The target is programmed cell death protein 5 from Rhabditomorpha, a group of nematodes.

Target sequence: MNAAQGNPNPQEAQEQARKQAENQENAKNSMLSQILDQQALHRLSNLAAAKPEKAQMVEAALINMARRGQLAGKMSDEGLKQLMERVSQQTQKTTTVKFDRRRNNLDSDDEDDL

Starting binder sequence: MTFRELIAAMSEVMDRVLREGPDVDLDEAERVFDSLKDELLDVVAREGDPELARQARTFLNRQRKIFAELRAKQAQ

In silico complex, binder last:
Amino acid sequence: MNAAQGNPNPQEAQEQARKQAENQENAKNSMLSQILDQQALHRLSNLAAAKPEKAQMVEAALINMARRGQLAGKMSDEGLKQLMERVSQQTQKTTTVKFDRRRNNLDSDDEDDL
Amino acid sequence: MTFRELIAAMSEVMDRVLREGPDVDLDEAERVFDSLKDELLDVVAREGDPELARQARTFLNRQRKIFAELRAKQAQ
């Protein structure tokens, strides 16, 4: 009969936490690869590298849609582009894009006053 | 090359791979990708920024899954 000594040593606890976080990340990546076709997954990878905050919102939206059964099959690249656009409109930061869009009204019809 | 420039170059390699489809030379494409990956990891080590390291790991993991799936398709 022996009293249990302190089980968690700091190295072991730290390694367990890292392994748990890695497992969660791998599961997320596996789910996204099942949800998205290859071109869509590649597009999401590019977004994650350029704008990680927006990518996290898109990924959360995708996972939520899959949990609710709203995805009958793999989402196409076009479907992902539309989702990304919607998220971008919802995540406007403190910018004056509206005012810049007015000043930047150079997309004239078929003729510029050059 | 900067971190963003290396990511862009690696993304361009994958863009060509996906465009060429099942007949692409995956061995050549992965050699080019691995060369850029080595430079990317060099930049990450020099910067010492754990956020860049995390972003690189996520990006590389997803690219590896795409390569693995493409290789599985070429095997049959």

The structures and the changes in binding described here were all computed; none was measured.

## Design 1: E69Q

The first edit replaced a glutamate on the binder's third helix with glutamine, removing a negative charge but keeping a similar length. E69 hydrogen-bonded to the target's Q38, packed against it, and formed a salt bridge with the target's K74. The E69Q variant was predicted to bind the target better, and it became the incumbent. Q69 kept its contacts with Q38 and added a hydrogen bond to the backbone of the target's S33, while the salt bridge was gone. A neutral amide probably suits these polar neighbors well enough to outweigh the lost ion pair.

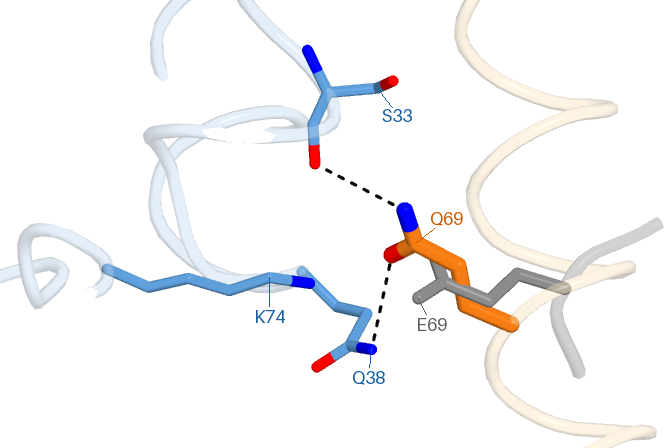
E69Q beside the target's S33, Q38 and K74, with the old side chain in gray, the new one in orange and the target's residues in blue. Only one of the repeated predictions is pictured each time, with dashes for its possible hydrogen bonds; the text counts only contacts that most of the models share.

## Design 2: N61Q

Here N61Q was examined. N61, also on helix 3, only grazed the target's N29, and glutamine carries the same amide on a side chain one carbon longer. Binding to the target was predicted to be enhanced by it, so N61Q joined E69Q in the incumbent. Q61 hydrogen-bonded to the target's N26 and N29, and the binder's K65 now bonded to and packed against S30. The extra length probably let the amide reach partners that asparagine could not.

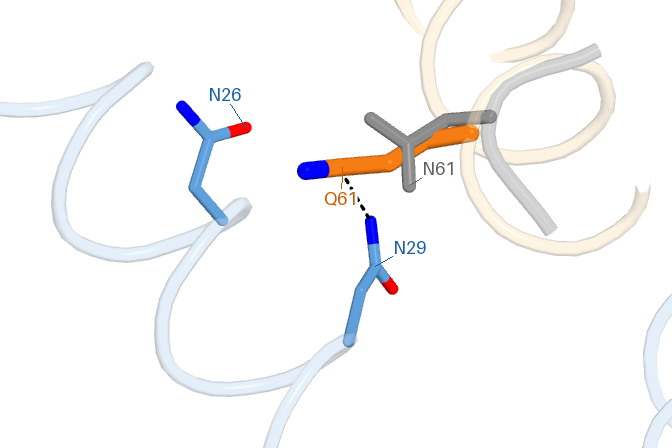
N61Q beside the target's N26 and N29.

## Design 3: M14Q + R54L

This design changed two helices at once. On helix 1, M14 packed against the target's H42; on helix 3, R54 lay at the edge of the interface, lightly touching the target's E25 and Q56. For the M14Q + R54L variant, predicted affinity for the target fell far below that of the incumbent, which stayed as it was. Q14 still packed against H42, L54 kept only a faint contact with E25, and the binder's I66 lost its packing on Q38. One edit put a polar group in a greasy contact and the other removed a positive charge near an acid; the pair cannot be separated.

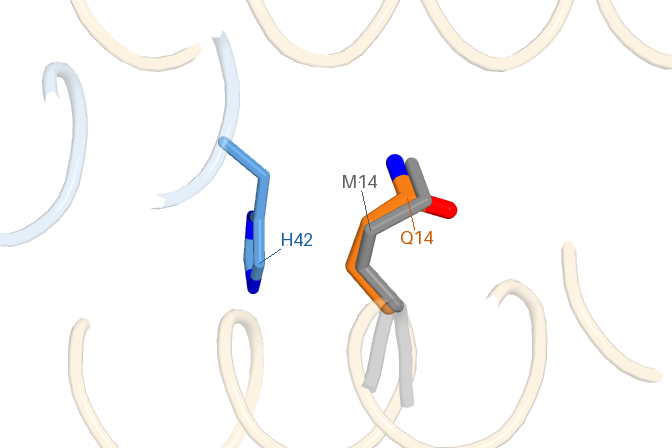
M14Q beside the target's H42.

## Design 4: I7M

I7, on helix 1, made a marginal contact with the target's A49 in the incumbent. Methionine is also hydrophobic, but longer and more flexible. The I7M variant was predicted to bind the target worse, and it was not adopted. Yet M7 packed more fully on A49, and the binder's R4 gained a hydrogen bond to that residue's backbone. The contacts therefore do not explain the result; a flexible side chain may pay a cost that a contact list does not show.

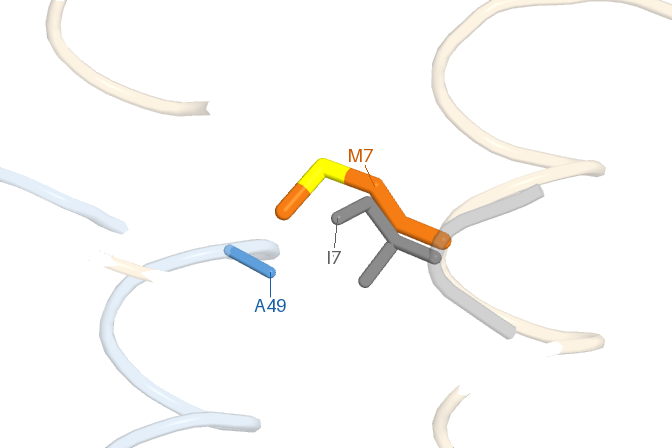
I7M beside the target's A49.

## Design 5: F59D

Here F59D was examined. F59 sits on helix 3, where its aromatic ring packed against the target's S45. Aspartate is much smaller and negatively charged. Binding to the target was predicted to be greatly diminished by it, and the incumbent was kept. The model gave no reliable placement for D59, so its contacts cannot be described. The likely reason is the loss of a large hydrophobic surface, with a charge left in its place.

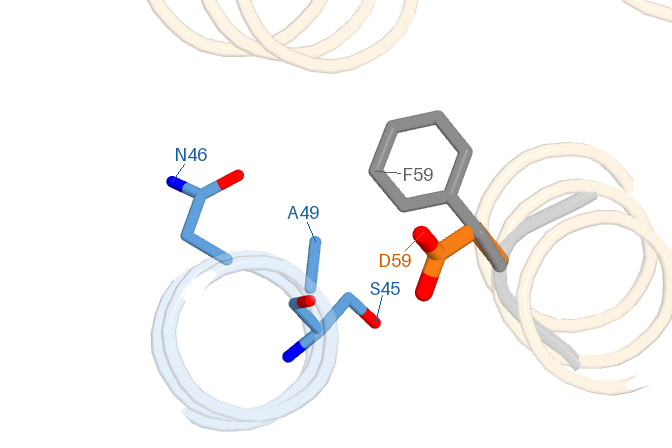
F59D laid onto the earlier design's pose, beside the target's S45, N46 and A49.

## Design 6: L70H

L70, near the end of helix 3, packed against the target's Q38. Histidine can hydrogen-bond, but it is more polar. For the L70H variant, predicted affinity for the target fell far below the incumbent's, and the edit was dropped. H70 did form a hydrogen bond to Q38, but the leucine's packing was gone, as was the binder's K65 packing on S30. The new bond apparently did not make up for the lost hydrophobic contact.

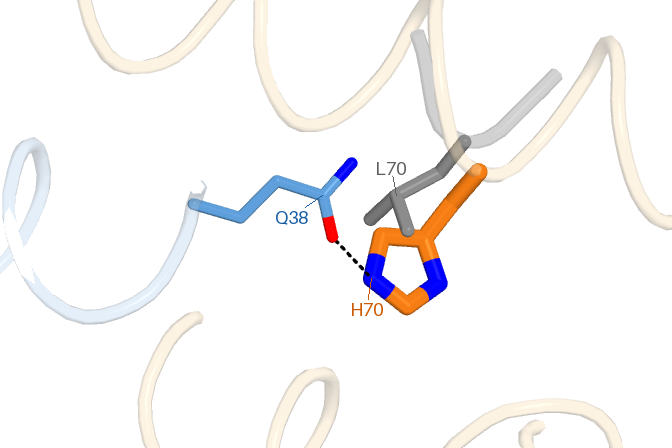
L70H beside the target's Q38.

## Design 7: D15G + L18Q + R54E

Three edits came together here. On helix 1, D15 hydrogen-bonded to the target's H42, and L18 packed against Q39 and H42. On helix 3, R54 brushed the target's E25 and Q56. The D15G + L18Q + R54E variant was predicted to bind the target far worse, leaving the incumbent in place. None of the three new side chains had a dependable position. Together they removed a hydrogen-bonding group, a hydrophobic one and a positive charge near an acid, so the loss cannot be assigned to any one of them.

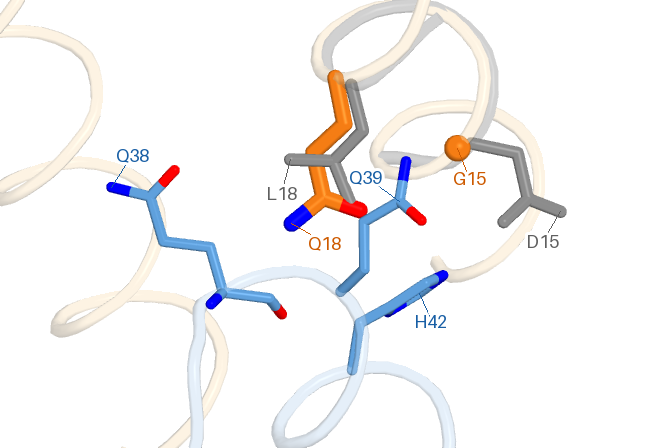
D15G and L18Q laid onto the earlier design's pose, beside the target's Q38, Q39 and H42.

## Design 8: M14S

Here M14S was examined, a single edit at the helix 1 position where methionine packed against the target's H42. Serine is far shorter, and polar. Binding to the target was predicted to be greatly diminished by it, and methionine stayed. The position of S14 was too uncertain to read contacts from. Serine probably could not fill the space methionine had occupied against H42.

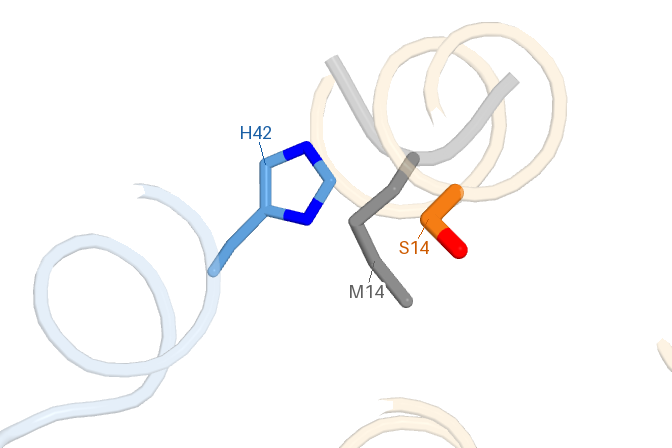
M14S beside the target's H42.

## Design 9: R54E + F59A + Q61M

All three edits fell on helix 3. R54 lay lightly against the target's E25 and Q56, F59 packed against S45, and Q61 hydrogen-bonded to N26 and N29. For the R54E + F59A + Q61M variant, predicted affinity for the target fell far below the incumbent's, and none of the edits was kept. No new side chain was placed with confidence. The set gave up a positive charge, an aromatic ring and an amide at once, and their shares of the loss are unknown.

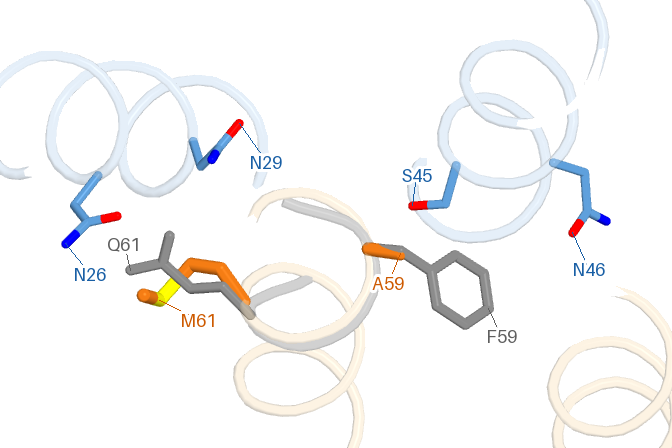
F59A and Q61M beside the target's N26, N29, S45 and N46.

## Design 10: L70K

This edit returned to L70, which packed against the target's Q38, and put in a long, positively charged lysine. The L70K variant was predicted to bind the target far worse, and the incumbent stood. K70 made only slight contact with Q38, and the binder's I66 lost its packing on the same residue. As with histidine, a polar replacement seems to have cost hydrophobic contact here.

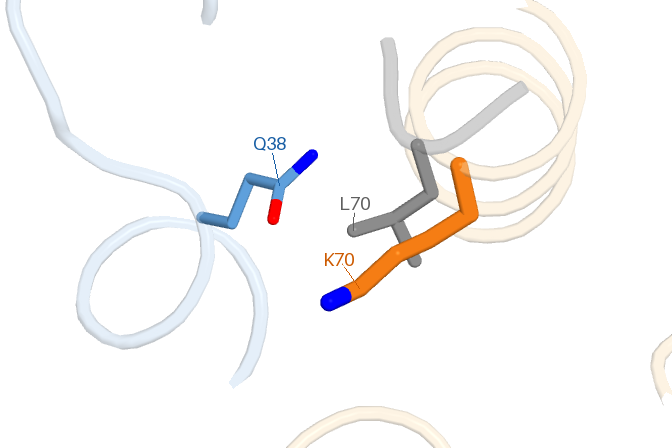
L70K beside the target's Q38.

## Design 11: Q55D

Here Q55D was examined. Q55, on helix 3, made only light contact with the target's A49 and P52. Aspartate is shorter and negatively charged. Binding to the target was predicted to be greatly diminished by it, so Q55 remained. D55 could not be placed reliably. A negative charge may be unwelcome here, but such light starting contacts do not explain so large a loss.

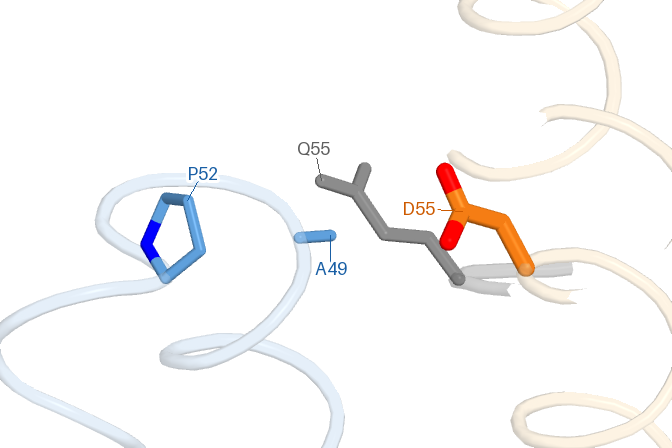
Q55D beside the target's A49 and P52.

## Design 12: L18M

L18, on helix 1, packed against the target's Q39 and H42. Methionine keeps the hydrophobic character but changes the shape. For the L18M variant, predicted affinity for the target fell far below the incumbent's, and leucine was retained. M18 still packed against Q39 and H42 and reached Q38 as well, while the binder's Q63 lost a hydrogen bond to H42. That one lost bond hardly accounts for the size of the drop; the change from a branched to a flexible side chain may contribute.

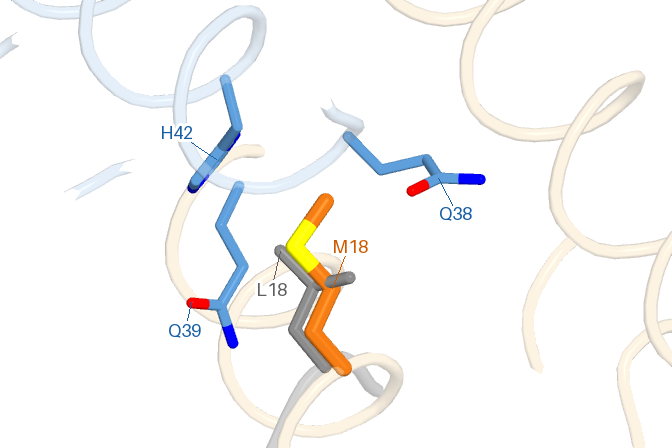
L18M beside the target's Q38, Q39 and H42.

## Design 13: K65H

K65, on helix 3, hydrogen-bonded to the target's S30 and packed against N29, S30 and S33. Histidine is shorter, with an aromatic ring. The K65H variant was predicted to bind the target about as well, and the incumbent was left unchanged. H65 packed on S33 and L41 instead, and the binder's Q61 lost its bond to N26. The binder's R62 also no longer sat close to the target's like-charged K28, which may have offset some of the losses.

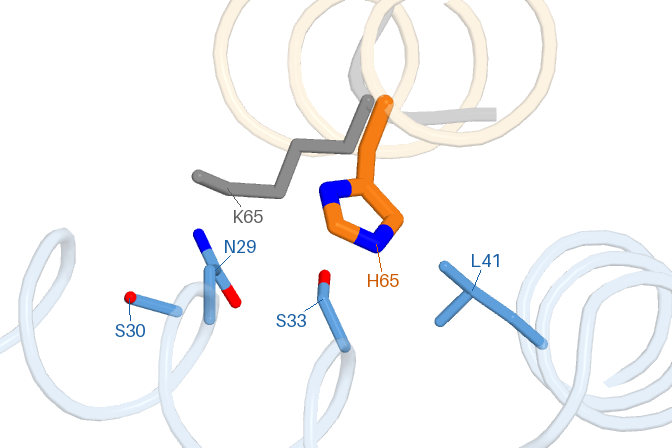
K65H beside the target's N29, S30, S33 and L41.

## Design 14: M14L + L18H

Both edits were on helix 1, where M14 packed against the target's H42 and L18 against Q39 and H42. Here M14L + L18H was examined: one hydrophobic swap and one change to a polar ring. Binding to the target was predicted to be greatly diminished by the pair, and neither edit was kept. Neither new side chain had a trustworthy position. Histidine may be too polar for the place leucine held, but the pair does not show which edit did the harm.

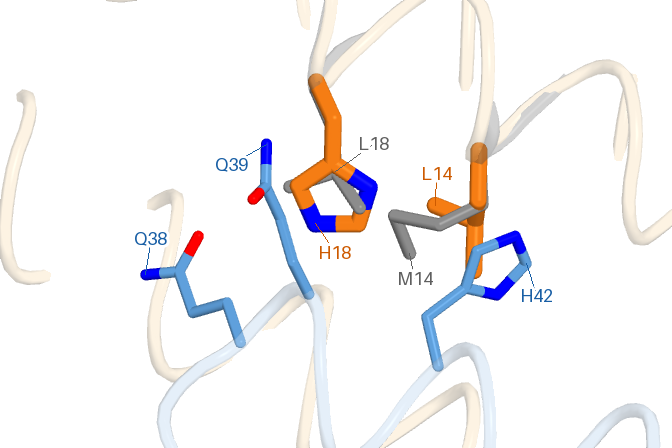
M14L and L18H beside the target's Q38, Q39 and H42.

## Design 15: T58N + R62W

On helix 3, T58 hydrogen-bonded to the target's E25. R62 bonded to N29, packed on N29, L41 and S45, and formed a salt bridge with E59, though it also sat near the like-charged K28. For the T58N + R62W variant, predicted affinity for the target fell below the incumbent's, and both edits were dropped. W62 packed widely, adding L32 and L44, and N58 bonded to N29 rather than E25. The salt bridge and the binder K65's contacts with S30 were lost. The large ring may have gained surface at its neighbors' expense.

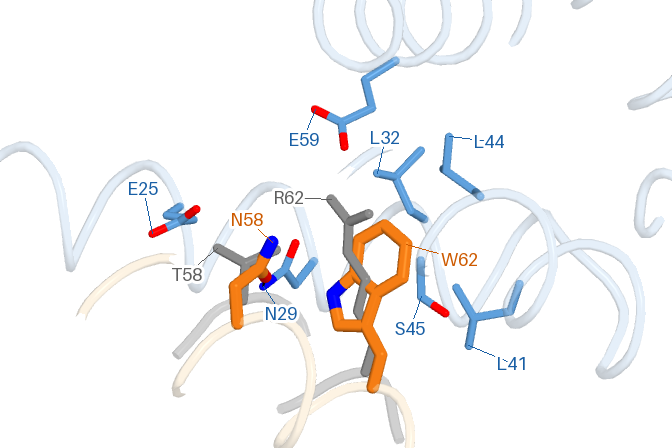
T58N and R62W beside the target's E25, N29, L32, L41, L44, S45 and E59.

## Design 16: Q55R + R62L

This design moved a positive charge along helix 3. Q55 only skimmed the target's A49 and P52, while R62 had the N29 contacts and E59 salt bridge just described. The Q55R + R62L variant was predicted to bind the target far better, and both edits entered the incumbent. R55 hydrogen-bonded to the backbone of A49 and packed on A49 and P52. L62 packed on N29, L44 and S45, without the salt bridge. Longer reach at 55 and a compact hydrophobic group at 62 probably both fit, but their shares cannot be split.

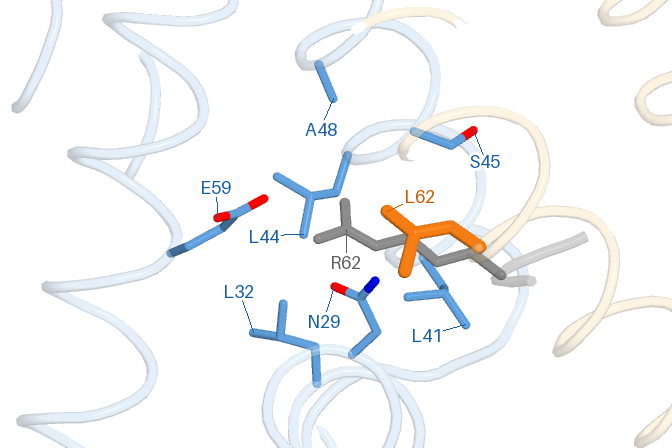
R62L beside the target's N29, L32, L41, L44, S45, A48 and E59.

## Design 17: E12R + D38R + K65H

Here E12R + D38R + K65H was examined. The binder's E12, on helix 1, and D38, on helix 2, had no steady contact with the target; K65 bonded to S30 and packed on N29, S30 and S33. Binding to the target was predicted to be enhanced by the set, and all three edits were carried forward. The two new arginines still touched nothing steadily. H65 packed on S30 and S33, and the binder's L62 now reached L41. The contacts do not say which edit helped; reversing two negative charges may have had a longer-range effect.

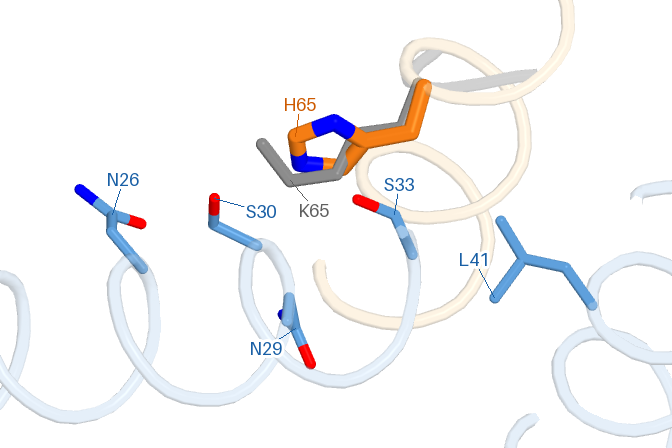
K65H beside the target's N26, N29, S30, S33 and L41.

## Design 18: H65T

H65, now in the incumbent, packed against the target's S30 and S33. Threonine is smaller and has no ring. For the H65T variant, predicted affinity for the target fell, and histidine stayed. T65 made only faint contact with S33 and L41, and the binder's Q69 exchanged its bond to the S33 backbone for one to Q38. The smaller side chain probably covered too little of this surface.

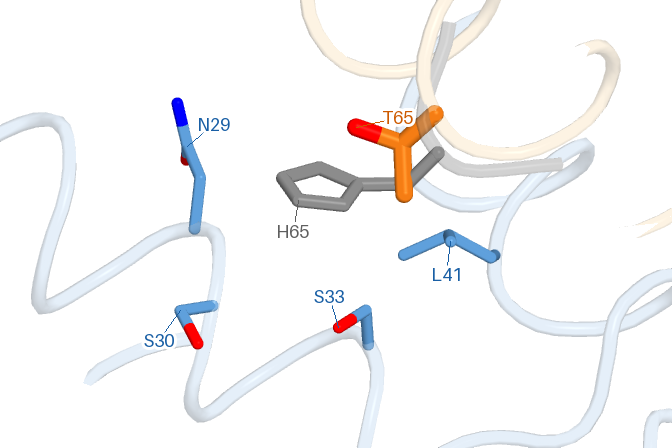
H65T beside the target's N29, S30, S33 and L41.

## Design 19: F3Y + F59Y

Each edit added a hydroxyl to an aromatic ring. F3, on helix 1, lightly touched the target's A49; F59, on helix 3, packed on S45 and A49. The F3Y + F59Y variant was predicted to bind the target about as well, so the incumbent was not replaced. Y3 hydrogen-bonded to the A49 backbone, and Y59 kept its packing. The binder's R57 gained a salt bridge with E25, while S11 lost a bond to H42 and R55 its packing on A49. Gains and losses seem to have roughly balanced.

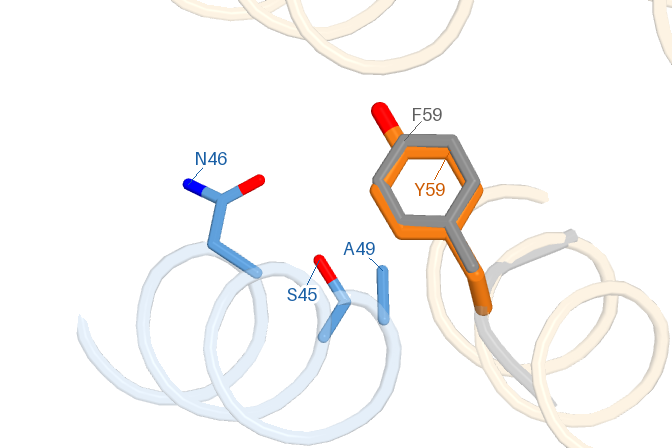
F59Y beside the target's S45, N46 and A49.

## The best design

The best design overall was design 17, carrying E12R, D38R, Q55R, N61Q, R62L, K65H and E69Q. It was predicted to bind far better than the starting binder.

Final binder sequence: MTFRELIAAMSRVMDRVLREGPDVDLDEAERVFDSLKRELLDVVAREGDPELARRARTFLQLQRHIFAQLRAKQAQ

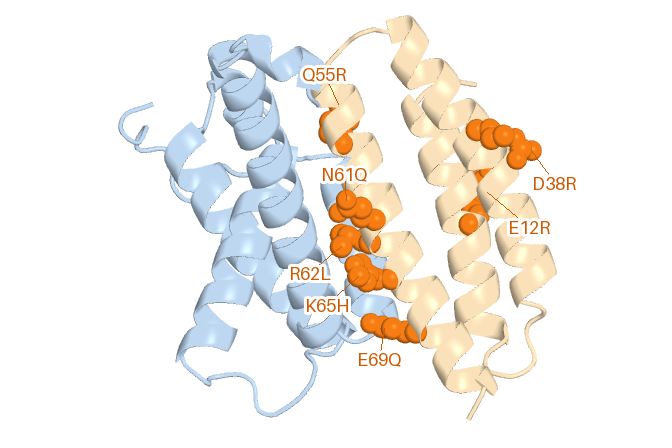
The whole final complex, with the target in pale blue, the binder in pale orange and the side chains that differ from the start as orange spheres.

## What this target wants from a binder

The predictions favor two binder helices that combine hydrophobic packing with well-placed polar groups. On helix 1, they favor methionine at 14 and leucine at 18, both against the target's H42; serine at 14 and even methionine at 18 were costly alone. Isoleucine at 7 was preferred to methionine. D15 bonds to H42, but it was only changed alongside other residues.

On helix 3, position 59 wants an aromatic ring against S45 and A49, and an acid there should be avoided. Position 70 wants leucine on Q38, not histidine or lysine. Glutamine suits 61, where it reaches N26 and N29, and 69, where it meets Q38 or the S33 backbone. At 65, lysine and histidine were both workable, while threonine was too slight.

Other lessons are less certain. Aspartate at 55 was poor, while arginine there and leucine at 62 succeeded together, so neither can claim the gain. Tryptophan at 62 fared worse, but alongside T58N. Every design that replaced R54 did badly, always with other edits, so keeping it is the cautious choice.